User: The target is a DUF2190 family protein from a Methanosarcinales archaeon, possibly one domain of it: MIDVNTLRPSGIRRKLMMSAVHVVTTAGNYIIGHFPHGATLRGIWFVPTVALTVADEVMDIGITATGKTIIDAVTVPYTTSAIGTPVDIFQTKGTTGGLTELAAGATVWATPTGASTAGTGFFVIEYEDRNN

The starting binder is a nanobody: QVQLVESGGGLVRTGGSLRLSCAASGSSSGILYVKWYRQAPGLQREWIATIFGLYFVFYASSVEGRFTGSRENEETVYLYLNNLEPEDTAVYYCEVTFEGDTPSYWGQGTQVTVSS

Predicted starting complex, target first:
């Protein structure tokens, strides 16, 4: 965990957390972050390590397996998402998304629901610490 | 106008080291990320590292532990290539994306040749 101005060198200090690499073309539920002291979420990025193919991926992000209270159905386009390029998935919250304040002990989950036939990657979560 | 110049390539023996640089000029926005790629003859371009923001760097598994990315300043990024092997022979490119609504920019590449 890095406590520096990693993405925005002026203004509010932000931290980054990186998940393990996941295959995002399966119907799985992946833990992508843990926040023992809580956090305010400021961004979530998906970084492909193997290209998505055939169809876009769609992701739900929540605080439970299959949950979508953080992000409800964001699209990761297979034609424009390049290996190694952070894709900002936090810009689209969806109907039931929008949670940004995580309680102490929270776990963040990603659930791919799309039809892409290939793809792996990891998530980067930008956040501000909380002592809850 | 944004201009990118890669440099630092050359001929080196197996086990040697090089420092590549990527210098970007002409932008009024901060760099959001810099990606390093390499392309060997007849192969597709391979992503090898991303420097995200100022200090966060992540790597392809093929180079992790051997290559180190860093940012010198707002216009210059380095890629340190250590313990080079013949399989690392390629043209190395940087791609820069700035904050805001700016397209990605590429350089012309710098050749790295690793002799056995």
């Amino acid at each position: 965990m890095i406590d520096v101005n990693t993405l925005r060198p002026s203004g509010i200090r932000r931290k980054l957390m990186m998940s393990a690499v996941h295959v995002v073309t399966t119907a799985g539920n992946y833990i992508i972050g843990h926040f023992p002291h809580g956090a305010t979420l400021r961004g979530i990025w998906f970084v492909p390590t193997v290209a998505l193919t055939v169809a876009d991926e769609v992701m739900d992000i929540g605080i439970t397996a299959t949950g979508k209270t953080i992000i409800d159905a964001v699209t990761v386009p297979y034609t424009t998402s390049a290996i190694g390029t952070p894709v900002d998935i936090f810009q689209t919250k969806g109907t039931t998304g929008g949670l940004t304040e995580l309680a102490a002990g929270a776990t963040v989950w990603a659930t791919p629901t799309g039809a892409s036939t290939a793809g792996t990657g990891f998530f980067v979560i930008e956040y501000e610490d909380r002592n809850n | 106008q944004v201009q990118l110049v890669e440099s630092g390539g050359g001929l080196v023996r197996t086990g040697g080291s090089l420092r590549l640089s990527c210098a970007a000029s002409g932008s009024s926005s901060g760099i959001l990320y810099v990606k390093w790629y390499r392309q060997a003859p007849g192969l597709q371009r391979e992503w090898i590292a991303t420097i995200f923001g100022l200090y966060f760097v992540f790597y392809a598994s093929s180079v992790e532990g051997r290559f180190t990315g860093s940012r010198e300043n707002e216009e210059t990024v380095y890629l340190y290539l250590n313990n080079l092997e013949p399989e690392d022979t390629a043209v190395y490119y940087c791609e820069v994306t700035f904050e805001g609504d700016t397209p990605s920019y590429w350089g012309q590449g710098t050749q790295v040749t690793v002799s056995s």

Where does it sit?

Reply: It covers a largely hydrophobic patch on the target's strands (L16, M18, W45, V47, F122, V124) and the target loop from I83 to P86. Numbering is sequential along each chain, not by antibody convention. Every structure and outcome here is computed rather than measured.

User: What comes of editing the binder with Y to L at position 33, L to D at position 54, F to Y at position 56 and F to L at position 58?

Reply: Binder Y33 rests on the target loop, L54 grazes target N5 and T6, and both phenylalanines cover the patch. This design is a poorer predicted binder, with no reliable pose to explain why.

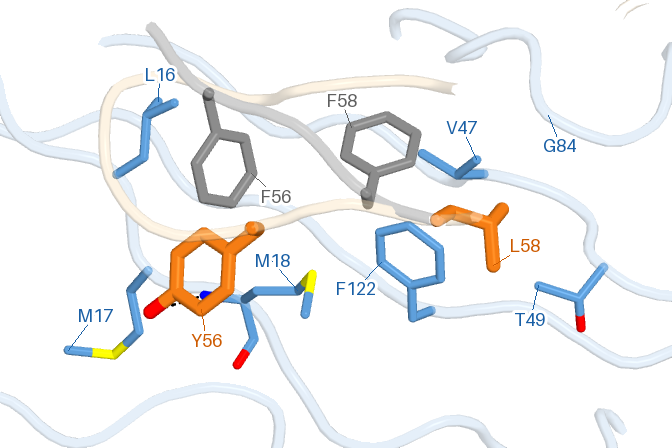
F to L at position 58 and F to Y at position 56 (old side chains gray, new orange) near target M18 and F122 (blue). These views use one predicted model apiece and draw its polar contacts as dashes; the description keeps to bonds found in a majority of the models.

User: And Y to I at position 33, K to S at position 35, F to L at position 52 and E to Y at position 99?

Reply: Binder Y33 and K35 meet target T85, F52 lies against target W45 and P86, and E99 has no lasting partner. The predicted effect is negative, and the placement uncertain. The start remains the current lead.

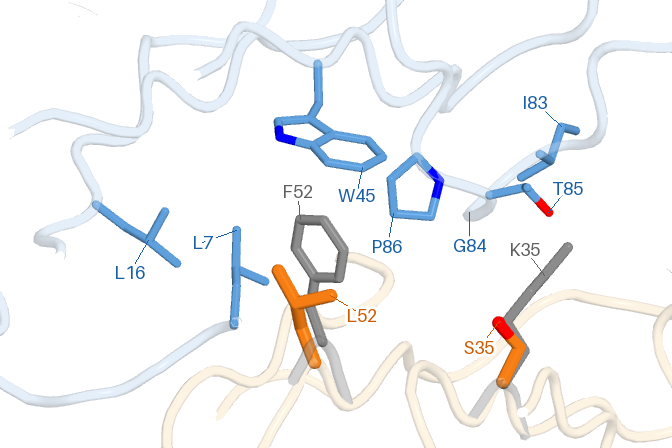
F to L at position 52 and K to S at position 35, overlaid on the earlier pose, near target W45 and T85.

User: What about G to K at position 53 with F to L at position 56?

Reply: In CDR2, G53 has no stable contact, while F56 touches target I2, L16, M18 and V124. The design comes out far ahead in the prediction and becomes the current lead. In a shifted pose, K53 lies along target L16 and W45 and forms a salt bridge with target E126, while L56 stays on the patch. The charge pair plausibly helps, though neither edit is isolated.

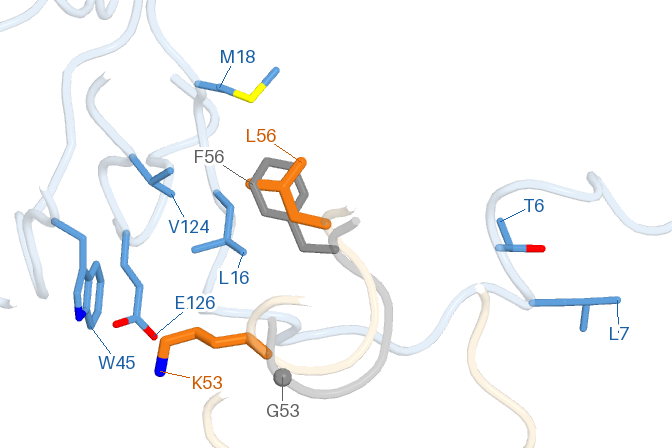
G to K at position 53 and F to L at position 56 near target L16, W45 and E126.

User: And Y to F at position 55, L to P at position 56, F to D at position 58 and P to E at position 103?

Reply: Binder Y55, L56 and F58 sit on the patch; P103 has no regular partner. The set is predicted to be very harmful, leaving no dependable pose. Proline may distort CDR2, and burying aspartate is generally costly.

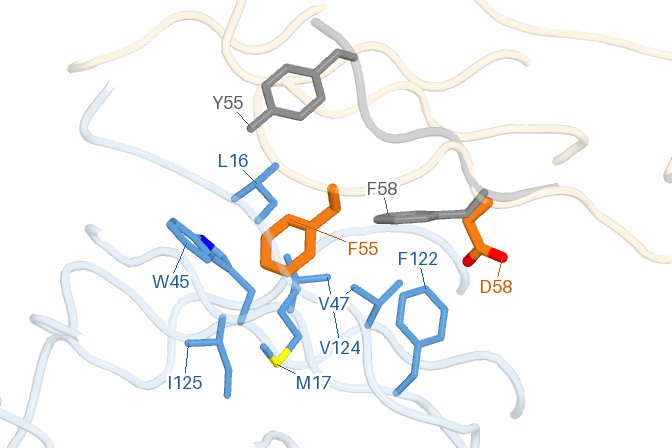
Y to F at position 55 and F to D at position 58, overlaid on the earlier pose, near target L16 and F122.

User: How about L to D at position 56 with F to W at position 58?

Reply: L56 touches target L16, M18 and V124, and F58 target M18, V47, F122 and V124. This is a much poorer predicted binder. W58 adds a hydrogen bond to target G84's backbone, but D56 keeps only target L16, and binder K35 loses its bond to target I83. Charge on the hydrophobic patch is the likelier problem.

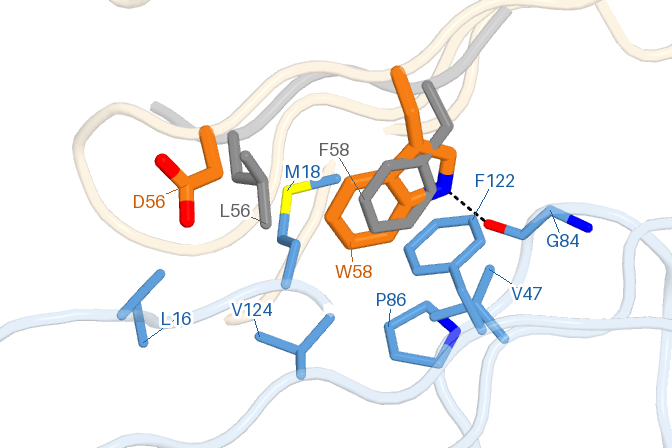
L to D at position 56 and F to W at position 58 near target L16 and G84.

User: And Y to A at position 33 with F to K at position 58?

Reply: Y33 leans on target T85 and P86, and F58 on the patch. The predicted effect is strongly negative. The binder shifts, A33 keeps only target P86, and K58 loses target V47 and V124. Removing both rings probably sacrifices nonpolar packing.

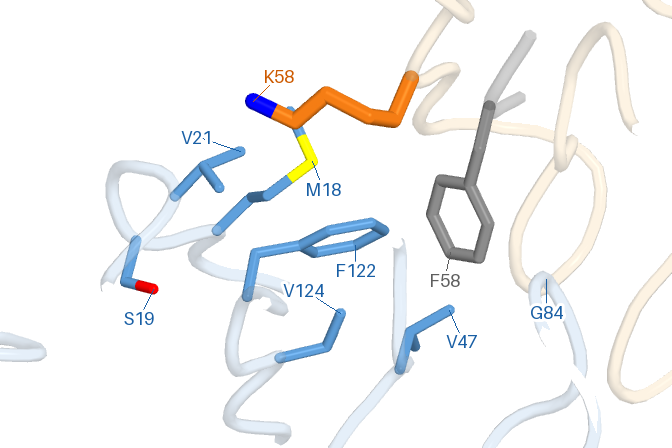
F to K at position 58 near target M18, V21 and F122.

User: What of Y to W at position 33, Y to I at position 55, L to F at position 56 and F to L at position 58?

Reply: Binder Y33 meets the target loop, and the others the patch. The design falls far behind in the prediction. W33 and I55 retain their partners, but F56 loses target L16, and L58 reaches only target T49 and F122. Shape apparently matters as well as hydrophobicity.

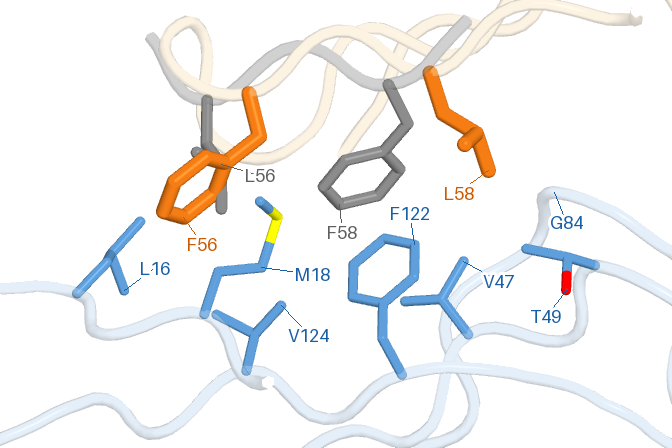
L to F at position 56 and F to L at position 58 near target M18, T49 and F122.

User: And Y to I at position 33, F to H at position 52, K to L at position 53 and Y to S at position 55?

Reply: Y33 touches the target loop, F52 target W45, P86 and V124, and Y55 target L16; K53 pairs with target E126. The predicted harm is large. No pose is trustworthy, but leucine cannot form that salt bridge, which may contribute.

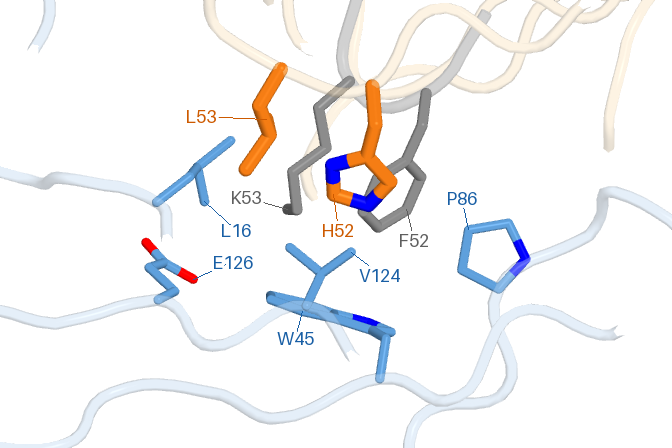
F to H at position 52 and K to L at position 53 near target W45 and E126.

User: What about Y to F at position 33 with Y to E at position 55?

Reply: These tyrosines contact the target's loop and L16, respectively. The pair is predicted to be helpful and enters the current lead. F33 keeps the loop contacts, suggesting the hydroxyl is dispensable. E55 has no steady partner and K53 leaves target L16, while binder L54 gains target R14 and L16, and binder T50 gains target P86. This repacking may explain the gain.

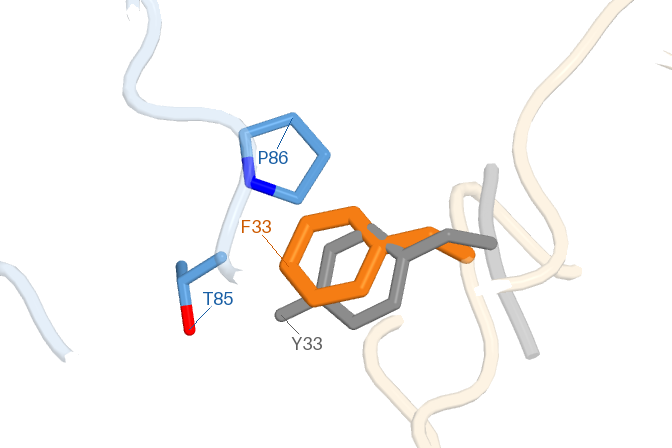
Y to F at position 33 beside target T85 and P86.

User: And F to Y at position 52 with F to M at position 58?

Reply: F52 sits against target W45 and P86; F58 spans the patch. The result is a far poorer predicted binder. The pose shifts, M58 loses target M18, V47 and F122, and binder K53's salt bridge breaks. Y52 keeps its partners, but either edit could be displacing CDR2.

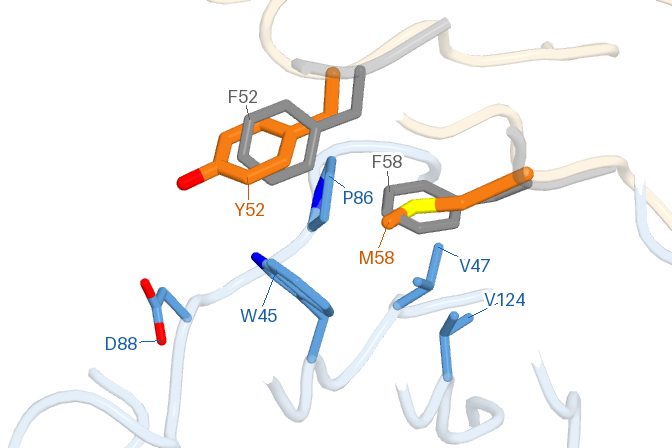
F to Y at position 52 and F to M at position 58 near target W45 and P86, with the old binder overlaid on the new pose.

User: How about F to Y at position 33, K to S at position 35, F to W at position 58 and P to T at position 103?

Reply: F33 rests on the target loop, K35 hydrogen-bonds to target I83 and T85, F58 covers the patch, and P103 lacks a partner. This design comes out ahead in the prediction, becoming the current lead. W58 bridges patch and loop, hydrogen-bonding to target G84's backbone, which a phenylalanine ring cannot do. S35 only brushes the loop, but binder Y37 now bonds to target T85. Tryptophan plausibly contributes, though the edits share the credit.

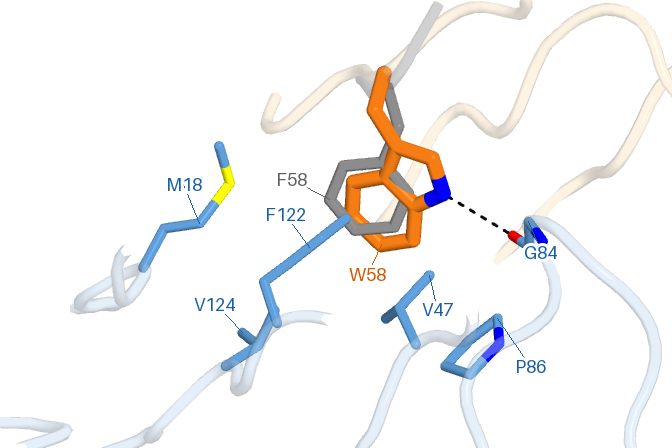
F to W at position 58 near target V47, G84 and F122.

User: And L to G at position 32, S to N at position 35, F to L at position 52 and L to I at position 54?

Reply: Binder L32 and F52 share target W45, S35 skims the target loop, and L54 lines target R14 to L16. The predicted effect is strongly negative. Smaller side chains might uncover target W45, but no reliable pose confirms this.

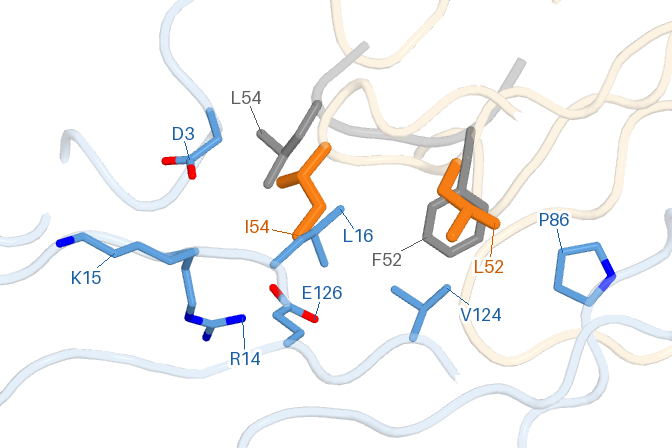
F to L at position 52 and L to I at position 54 near target R14, L16 and P86.

User: What of L to M at position 32, Y to D at position 33, K to R at position 53 and L to Y at position 56?

Reply: The old residues meet the target's W45, loop, E126 and patch, respectively. The design lands far behind in the prediction, in a different pose. R53 bonds to target M18's backbone instead of pairing with E126, and D33 leaves the loop. So broad a rearrangement obscures the cause.

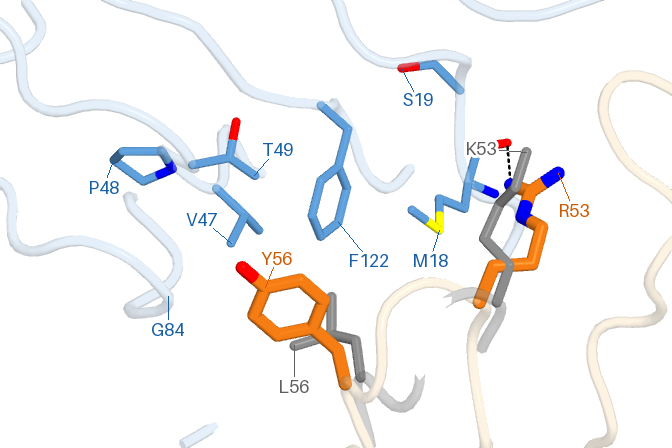
K to R at position 53 and L to Y at position 56 near target M18 and V47, with the old binder overlaid on the new pose.

User: And L to P at position 56 with W to D at position 58?

Reply: Both old residues cover the patch, and W58 also bonds to target G84. The edits are predicted to be very harmful. No clear pose emerges, probably because central hydrophobic packing is lost.

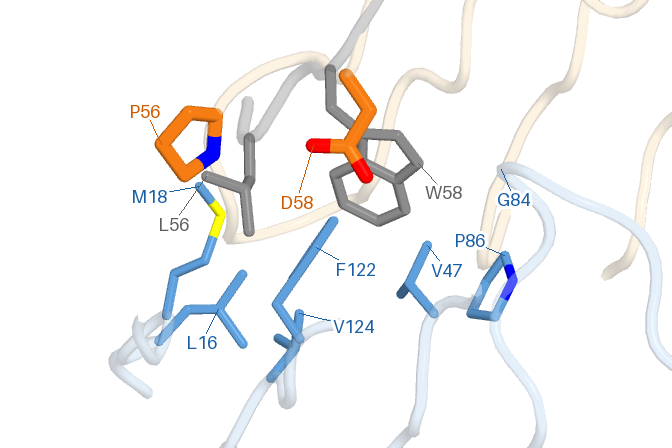
L to P at position 56 and W to D at position 58, overlaid on the earlier pose, near target M18 and V124.

User: What about those same two edits plus S to K at position 35 and S to T at position 104?

Reply: Binder L56 and W58 cover the patch, S35 grazes target G84 and T85, and S104 has no consistent contact. This is also a much poorer predicted binder than the current lead, without a dependable pose. Restoring lysine apparently cannot compensate.

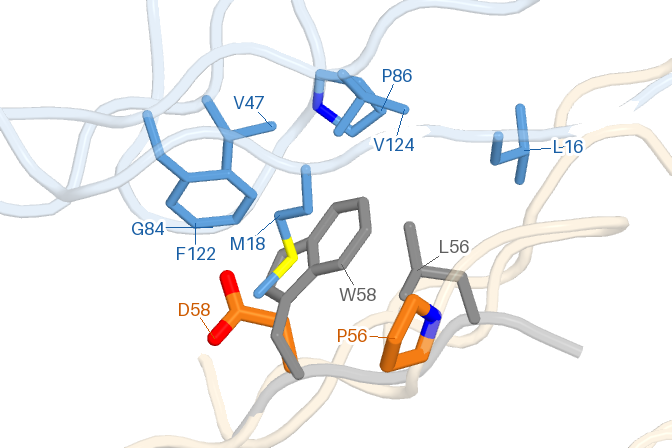
L to P at position 56 and W to D at position 58, overlaid on the earlier pose, near target G84 and F122.

User: Which design is best overall, and what does this target want?

Reply: The best, far ahead of the start in the prediction, carries the new residues S35, K53, E55, L56, W58 and T103: QVQLVESGGGLVRTGGSLRLSCAASGSSSGILYVSWYRQAPGLQREWIATIFKLELVWYASSVEGRFTGSRENEETVYLYLNNLEPEDTAVYYCEVTFEGDTTSYWGQGTQVTVSS

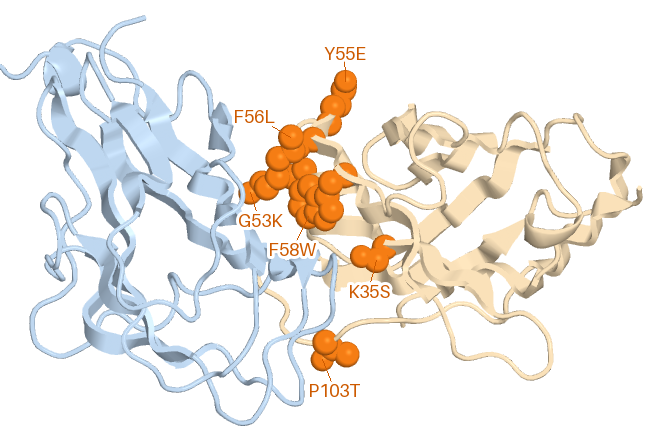
The final complex, with the target pale blue, the binder pale orange and side chains differing from the start as orange spheres.

The predictions favor an interface carried by binder CDR2: phenylalanine at 52 against target W45 and P86, lysine at 53 pairing with target E126, leucines at 54 and 56 around target L16, and a large aromatic at 58, where tryptophan also bonds to target G84. Along the target loop, they favor phenylalanine or tyrosine at binder position 33, supported by binder Y37, W47 and T50. Positions 35 and 55 tolerate serine and glutamate, respectively.

Because the edits come in groups, these preferences are inferences. The predictions argue against charge or proline at 56, charged or smaller side chains at 58, and losing the rings at 33 and 52.